# Binding a C6 domain-containing protein from Mesorhabditis belari

The site on this target mixed exposed hydrophobic side chains on β-strands with charged and aromatic residues in loops. A binder had to cover the nonpolar surface without stranding charges or backbone groups that would otherwise be satisfied by water.

Target sequence, possibly one domain of the protein: MAVAVETTAPCAQCSLDLPTVLTQLDSSYFVPFDNDNVIGYDVDGCAVRNLTCTSNRPNKIRPMIEFNNGTLGTLPGNLTTVTIQLVCNESGSWKMTLFGFTNQIDILSCFGDFSSIFP

Starting design, a 94-residue minibinder: GKKALVIREFVEFSPGLDAKFEVISLDDDGNLTIKIKIYIRKEGETEFKLLKEVEVTKEVDLDDPDVQVEAEVDLVDDDGNKFTREFFVNVRIN

The predicted pose of the binder on its target:
Amino acid sequence: MAVAVETTAPCAQCSLDLPTVLTQLDSSYFVPFDNDNVIGYDVDGCAVRNLTCTSNRPNKIRPMIEFNNGTLGTLPGNLTTVTIQLVCNESGSWKMTLFGFTNQIDILSCFGDFSSIFP
Amino acid sequence: GKKALVIREFVEFSPGLDAKFEVISLDDDGNLTIKIKIYIRKEGETEFKLLKEVEVTKEVDLDDPDVQVEAEVDLVDDDGNKFTREFFVNVRIN
Repeated sequence: MAVAVETTAPCAQCSLDLPTVLTQLDSSYFVPFDNDNVIGYDVDGCAVRNLTCTSNRPNKIRPMIEFNNGTLGTLPGNLTTVTIQLVCNESGSWKMTLFGFTNQIDILSCFGDFSSIFP
Repeated sequence: GKKALVIREFVEFSPGLDAKFEVISLDDDGNLTIKIKIYIRKEGETEFKLLKEVEVTKEVDLDDPDVQVEAEVDLVDDDGNKFTREFFVNVRIN
């Protein structure tokens, strides 16, 4: 079944297990994304996916989505949330377009809290 | 005295831009001063060059150890193009 989908619309079938999402096992600053799902398909039939980063300290810290372990920087949120949109491409990779630049996203993290590990 | 420790630094989406954050001071009134050194790398180059330094001061609650400091900084690239980026640092006060 997966093979047939790949032959007809490869950009419709990116894995939801990519990009790699860093979790609290990787650092206590990371919180899970809310509402991580495919929300639709664009005019070319490519999957469109939203992920929302929500602050565990609303109105105190703005949540941050960090891209590729910091090499592309971050998307800062308002006082409570930030949402990014990824679009699946022909090679099975999730891409993000910001400020007119389209970049492959390999790693995502949602910074929504402070570490409790250091006193 | 209380001390401020940098926990995590953030630069708004910025291919070719980097920043370093340094705690300059935290006084007894809760005035926290952070220096931000902003670096840019031109296309085709491997080295970052200092673009701008700014200092920001935020009045913080010394009894609340978890602080985020933000700065919106206007920048000009080598071609004279103006742009604005946000810089954030999460700080813990001990």

All structures and outcomes here came from prediction, and none was measured in an experiment. Every substitution was made in the binder, and each trial was built on and compared with the best design so far.

## 1. Strands 1 and 6

Ile7 to Leu, Phe10 to Leu and Phe88 to Arg sent computed binding sharply down, leaving no reliable pose. Ile7 had touched target Tyr29, while both phenylalanines had covered target Met64. Arg88 would bring positive charge beside target Arg62, a plausible but unisolated cause.

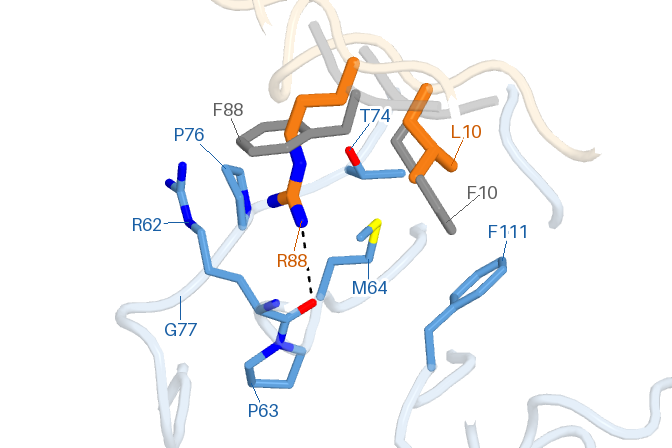
Phe88 to Arg and Phe10 to Leu near target Arg62, Met64 and Phe111, with old side chains gray, new ones orange and target residues blue. Only one of the repeated predictions is pictured each time, with dashes for its possible hydrogen bonds; some don't hold up in repeat predictions, and the text doesn't count them.

## 2. Position 5

Leu5 to Arg, in strand 1, was predicted to be harmful. Leucine had made no lasting contact, and arginine only grazed target Phe118. Elsewhere, binder Glu12 left target Pro76 and binder Asp64 gained a salt bridge to target Arg57, giving no clear explanation.

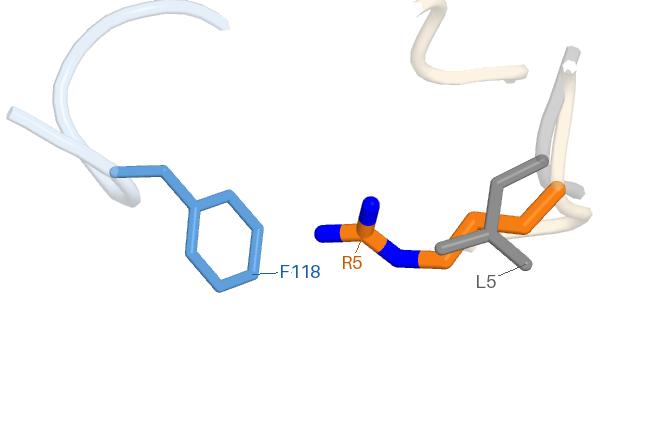
Leu5 to Arg beside target Phe118.

## 3. Positions 8, 13 and 66

Arg8 to Tyr, Phe13 to Glu and Asp66 to Glu were strongly disfavored by the calculation, and no dependable pose emerged. Arg8 and Asp66 had formed salt bridges with target Glu66 and Arg57, respectively. Loop residue Phe13 had nestled among target Leu72, Met96, Leu98, Phe99 and Phe101, where burying a carboxylate would probably be costly.

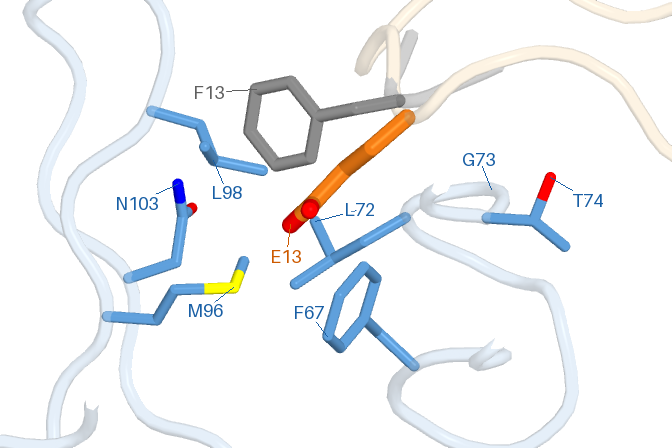
Phe13 to Glu, laid onto the earlier pose, near target Leu72, Met96 and Leu98.

## 4. Strand 6

Glu86 to Asn, Phe88 to Lys and Arg92 to Asp were predicted to destabilize the complex greatly, leaving its arrangement uncertain. Near target Arg62, a salt bridge partner was removed and a ring became a like charge. Asp92 also could not donate the hydrogen bond that arginine had offered target Ser115's backbone.

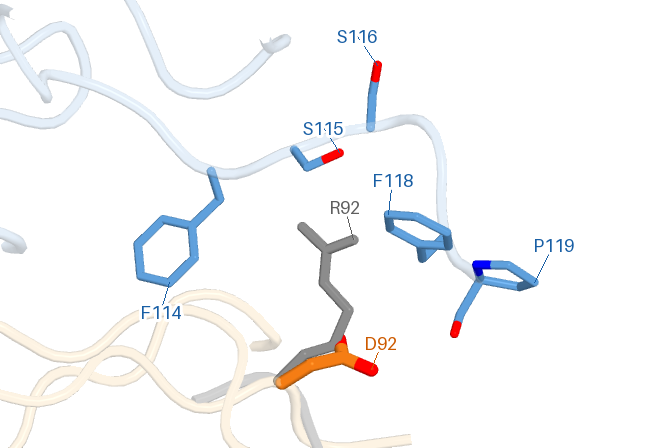
Arg92 to Asp, laid onto the earlier pose, near target Phe114 and Ser115.

## 5. Strands 5 and 6

With Gln68 to Ser, Phe88 to Val and Arg92 to Trp, computed binding fell steeply and no pose was trustworthy. Gln68 had lain against target Ile61 and hydrogen-bonded to target Arg62's backbone. Serine and valine may have been too short to maintain the old contacts, though tryptophan could also have interfered.

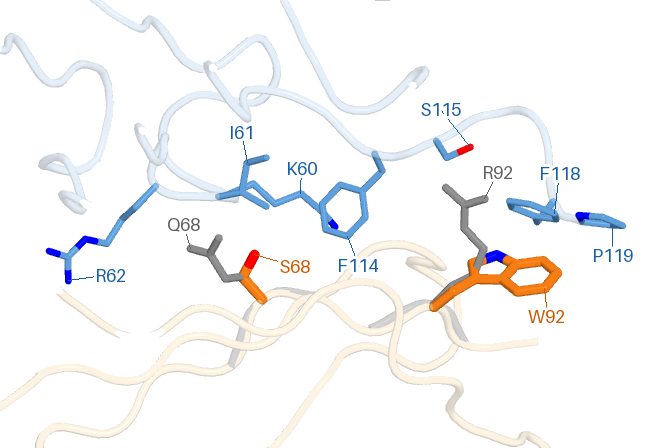
Arg92 to Trp and Gln68 to Ser, laid onto the earlier pose, near target Ile61, Arg62 and Ser115.

## 6. Positions 15, 86 and 94

Pro15 to Val, Glu86 to Leu and Asn94 to Tyr were predicted to be harmless, without improving the design. Val15, like proline, merely brushed target Leu72. Salt bridges to target Arg62 and Arg57 disappeared from binder positions 86 and 66, perhaps offset by new contacts, including Tyr94 against target Pro119.

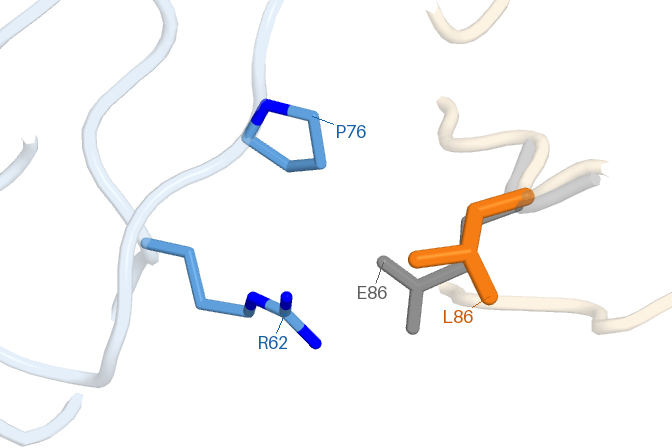
Glu86 to Leu near target Arg62 and Pro76.

## 7. Positions 12, 88 and 94

Glu12 to Tyr, Phe88 to Trp and Asn94 to Phe gave what was expected to be a weaker binder. Tyr12 added contact with target Leu75 and Phe99, and Phe94 with target Pro119. However, binder positions 86 and 88 lost their hold on target Arg62, and binder Val11 lost a hydrogen bond to target Thr74. The extra aromatic surface apparently did not compensate.

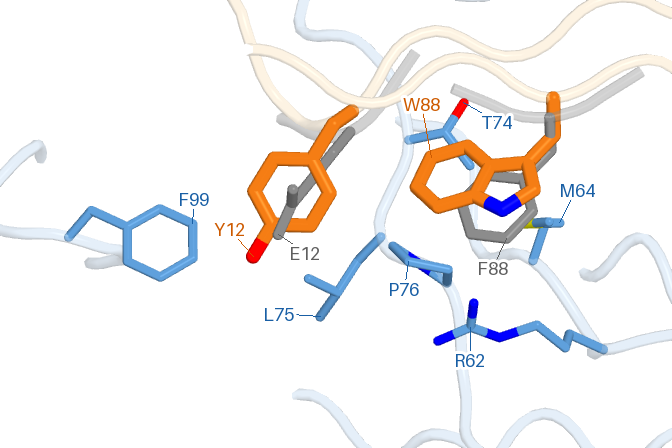
Glu12 to Tyr and Phe88 to Trp around target Arg62, Pro76 and Phe99.

## 8. Positions 5, 12 and 14

Leu5 to Arg, Glu12 to Gln and Ser14 to Gln raised computed binding, and all were carried forward. Gln12 stayed against target Pro76, Arg5 made no lasting contact, and position 14 lost its backbone pairing with target Leu72. These contacts did not explain the gain. Since Arg5 alone had been disfavored, the loop substitutions probably contributed, perhaps by removing charge near nonpolar surface.

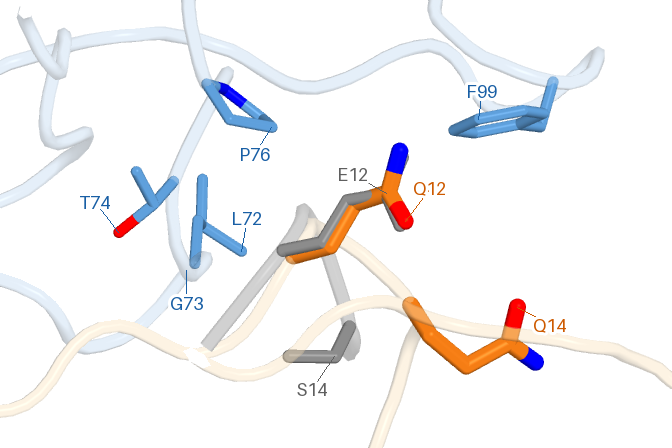
Glu12 to Gln and Ser14 to Gln near target Leu72, Pro76 and Phe99.

## 9. Positions 5 and 7

Arg5 to Tyr and Ile7 to Leu left computed binding essentially unchanged, and were not kept. Tyr5 reached target Phe118, while Leu7 retained target Phe114 and traded target Tyr29 for Pro119. Added contact at this edge brought no evident benefit.

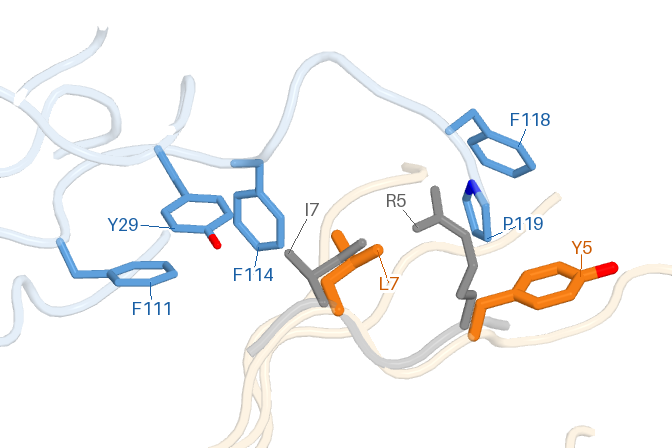
Ile7 to Leu and Arg5 to Tyr near target Tyr29, Phe114 and Phe118.

## 10. Position 9

Glu9 to Pro was predicted to be very harmful. Glutamate had only skimmed target Glu66, and proline made no steady contact. Proline lacks a backbone NH and fits β-strands poorly, so it probably distorted strand 1. Neighboring contacts shifted, with binder Phe10 leaving target Glu66 and binder Phe13 leaving target Phe101.

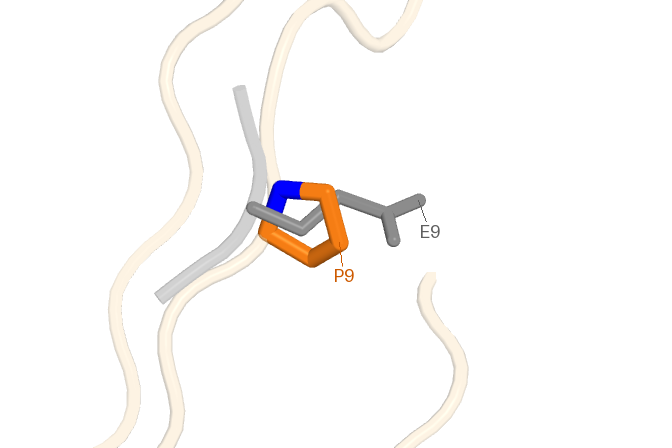
Glu9 to Pro, with no target residue close enough to be drawn.

## 11. Positions 6 and 7

Val6 to Ile and Ile7 to Leu were favored by the calculation and joined the best design so far. Neither residue at position 6 touched the target steadily, and Leu7 kept target Phe114 while losing Tyr29. The contacts offered no explanation, though subtler packing within the binder was a possibility.

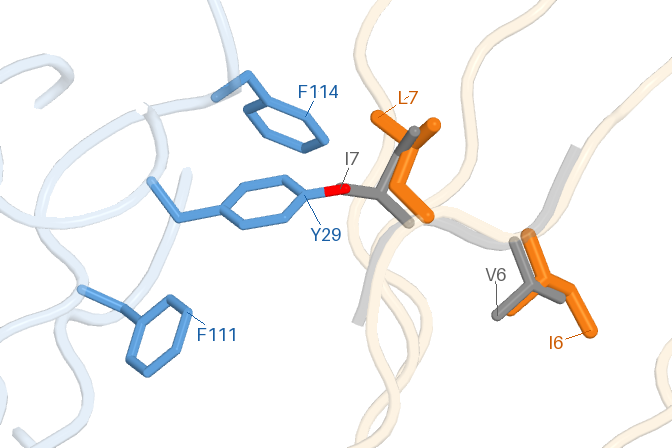
Ile7 to Leu and Val6 to Ile near target Tyr29, Phe111 and Phe114.

## 12. Position 68

Gln68 to Tyr alone was predicted to destabilize the complex severely, and no credible pose remained. Glutamine's slender chain had fitted against target Ile61 while its amide bonded to target Arg62's backbone. A rigid ring probably could not reproduce that combination of reach and polarity.

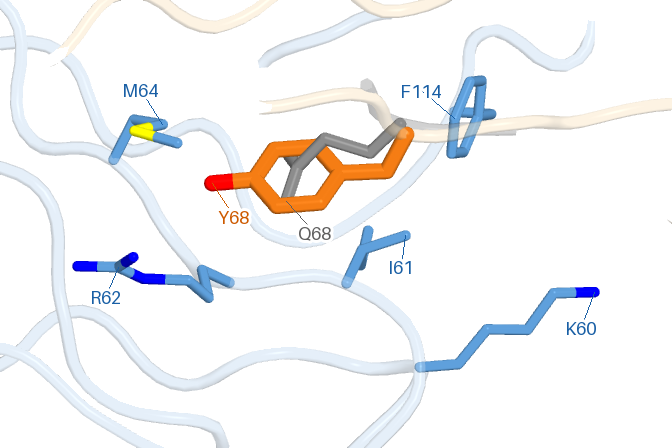
Gln68 to Tyr, laid onto the earlier pose, near target Ile61 and Arg62.

## 13. Positions 12 to 14

Gln12 to Tyr, Phe13 to Val and Gln14 to Ala were expected to make a much weaker binder, with no well-defined pose. Gln12 had touched target Pro76 and Phe99, and Gln14 had grazed target Phe101. Valine likely underfilled Phe13's hydrophobic pocket, although its effect was not isolated.

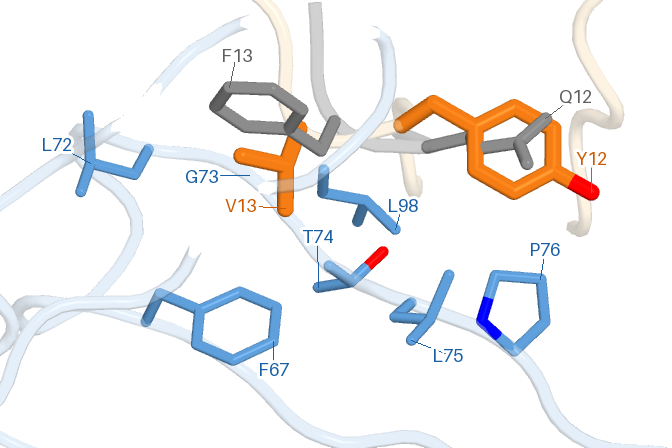
Phe13 to Val and Gln12 to Tyr near target Leu72, Pro76 and Leu98.

## 14. Strand 5

Val67 to Leu and Gln68 to Met drove computed binding far down. The pose shifted, and position 67 lost its light touch on target Phe114. Met68 still met target Ile61 but lacked the hydrogen bond to target Arg62's backbone, suggesting that packing alone was insufficient here.

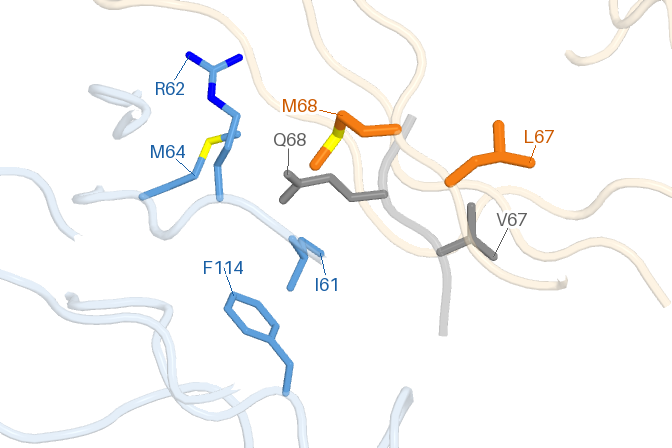
Gln68 to Met and Val67 to Leu near target Ile61, Arg62 and Phe114.

## 15. Positions 8, 13 and 85

Arg8 to Lys, Phe13 to Tyr and Arg85 to Gly were disfavored by the calculation. Lys8 preserved the salt bridge to target Glu66, and Tyr13 added hydrogen bonds to target Asn103 and Phe101's backbone. Positions 13 and 85 both lost target Phe99, and binder Glu86 and Phe88 left target Arg62. Either the pocket hydroxyl or a flexible glycine in strand 6 could have been responsible.

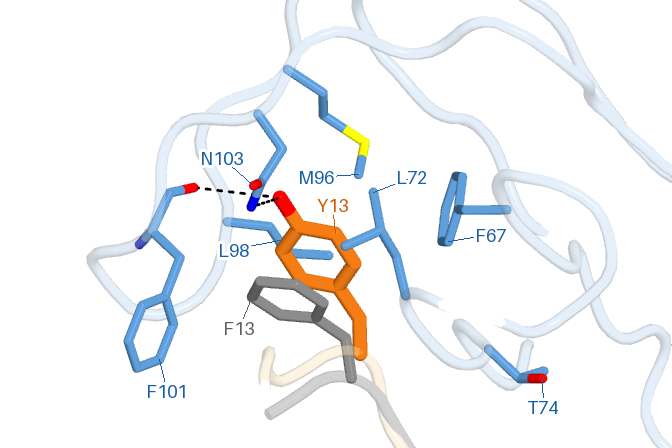
Phe13 to Tyr among target Leu98, Phe101 and Asn103.

## 16. Positions 66 and 85

Asp66 to Asn and Arg85 to Ala were predicted to be highly harmful, and the pose became unreliable. Asparagine kept roughly the same shape but lacked the charge that had paired with target Arg57. Alanine removed the long chain that had rested on target Phe99. Both losses may have mattered.

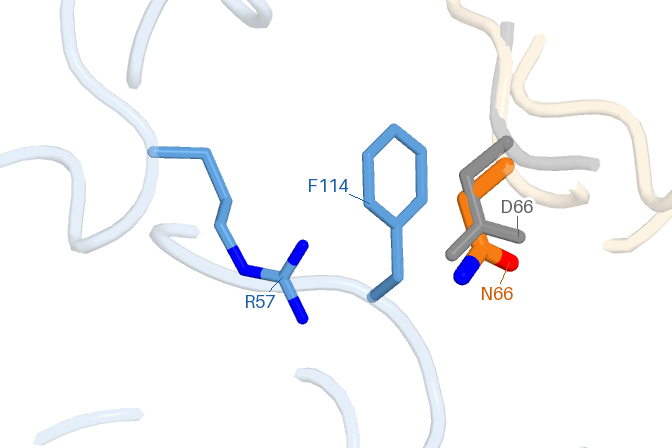
Asp66 to Asn near target Arg57 and Phe114.

## 17. Positions 10 and 66

After Phe10 to Ile and Asp66 to Gln, computed binding dropped heavily, without a convincing pose. Phe10 had spanned target Met64, Thr74 and Phe111, which a smaller, branched chain might cover poorly. Glutamine was both neutral and longer than the aspartate that had sat against target Arg57 and Phe114.

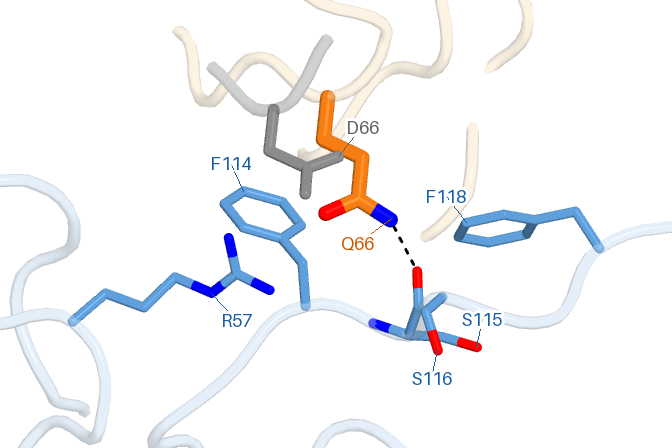
Asp66 to Gln near target Arg57, Phe114 and Ser115.

## 18. Positions 12, 88 and 92

Gln12 to Asn, Phe88 to Tyr and Arg92 to Ile were strongly disfavored by the calculation. Tyr88 kept the old ring's contacts, but Asn12 no longer reached target Pro76 or Phe99, and Ile92 lost hydrogen bonds to the backbone of target Ser115 and Ile117. Binder Glu86 also lost its salt bridge, so the penalty may have been shared.

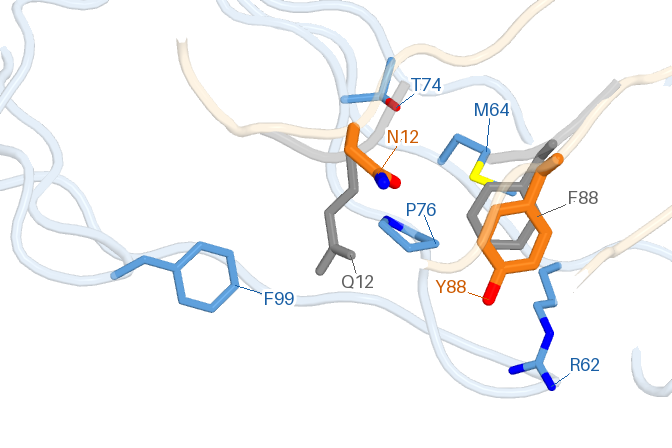
Phe88 to Tyr and Gln12 to Asn near target Arg62, Met64 and Pro76.

## 19. Position 8

Arg8 to Lys alone was predicted to stabilize the complex and was kept. Lysine retained the salt bridge to target Glu66 and packing against target Phe111, so the contacts did not reveal its advantage. The loss in trial 15 therefore probably arose from the accompanying substitutions.

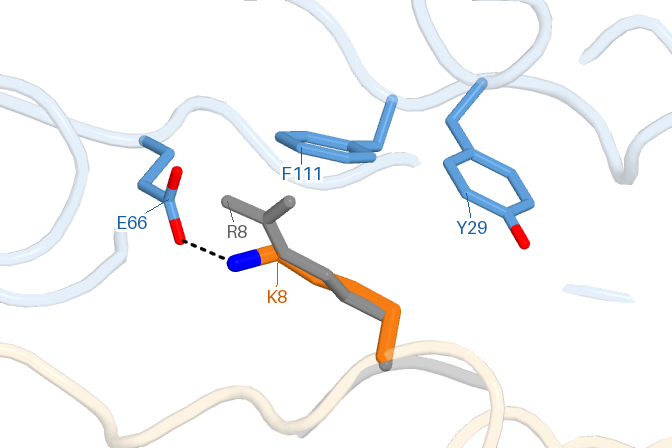
Arg8 to Lys near target Tyr29, Glu66 and Phe111.

## What the target wants from a binder

The best design carried Leu5 to Arg, Val6 to Ile, Ile7 to Leu, Arg8 to Lys, Glu12 to Gln and Ser14 to Gln. It had a confidently modelled interface and was expected to bind far more strongly than the start.

Final sequence: GKKARILKEFVQFQPGLDAKFEVISLDDDGNLTIKIKIYIRKEGETEFKLLKEVEVTKEVDLDDPDVQVEAEVDLVDDDGNKFTREFFVNVRIN

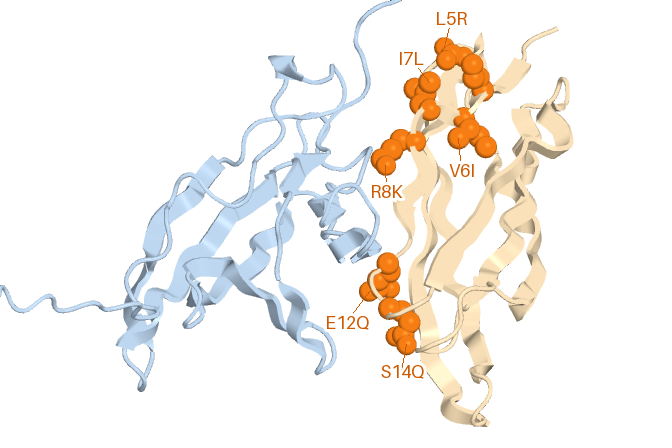
The final complex, with the target pale blue, the binder pale orange and side chains that differ from the start as orange spheres.

The predictions favored keeping three binder phenylalanines: Phe10 over target Met64, Thr74 and Phe111; Phe13 among target Leu72, Leu98, Phe99 and Phe101; and Phe88 against target Arg62, Met64 and Pro76. Every trial replacing one was disfavored, though always alongside other substitutions. Binder Val11 and Phe13 also paired their backbones with target Thr74.

Around this core, the calculation preferred precisely placed polar groups. Binder Lys8 suited target Glu66, and binder Gln68 supplied an amide for target Arg62's backbone. With less direct evidence, it favored binder Asp66 beside target Arg57, Gln12 against target Pro76, and Arg92 at target Ser115's backbone. Binder Glu70 and Glu86 paired with target Arg62, although Glu86 was replaceable in one combination.

The clearest things to avoid were proline at binder position 9 and an aromatic ring at 68. Charge at 13 or 88 also looked unfavorable, and adding peripheral aromatic contacts did not raise predicted binding.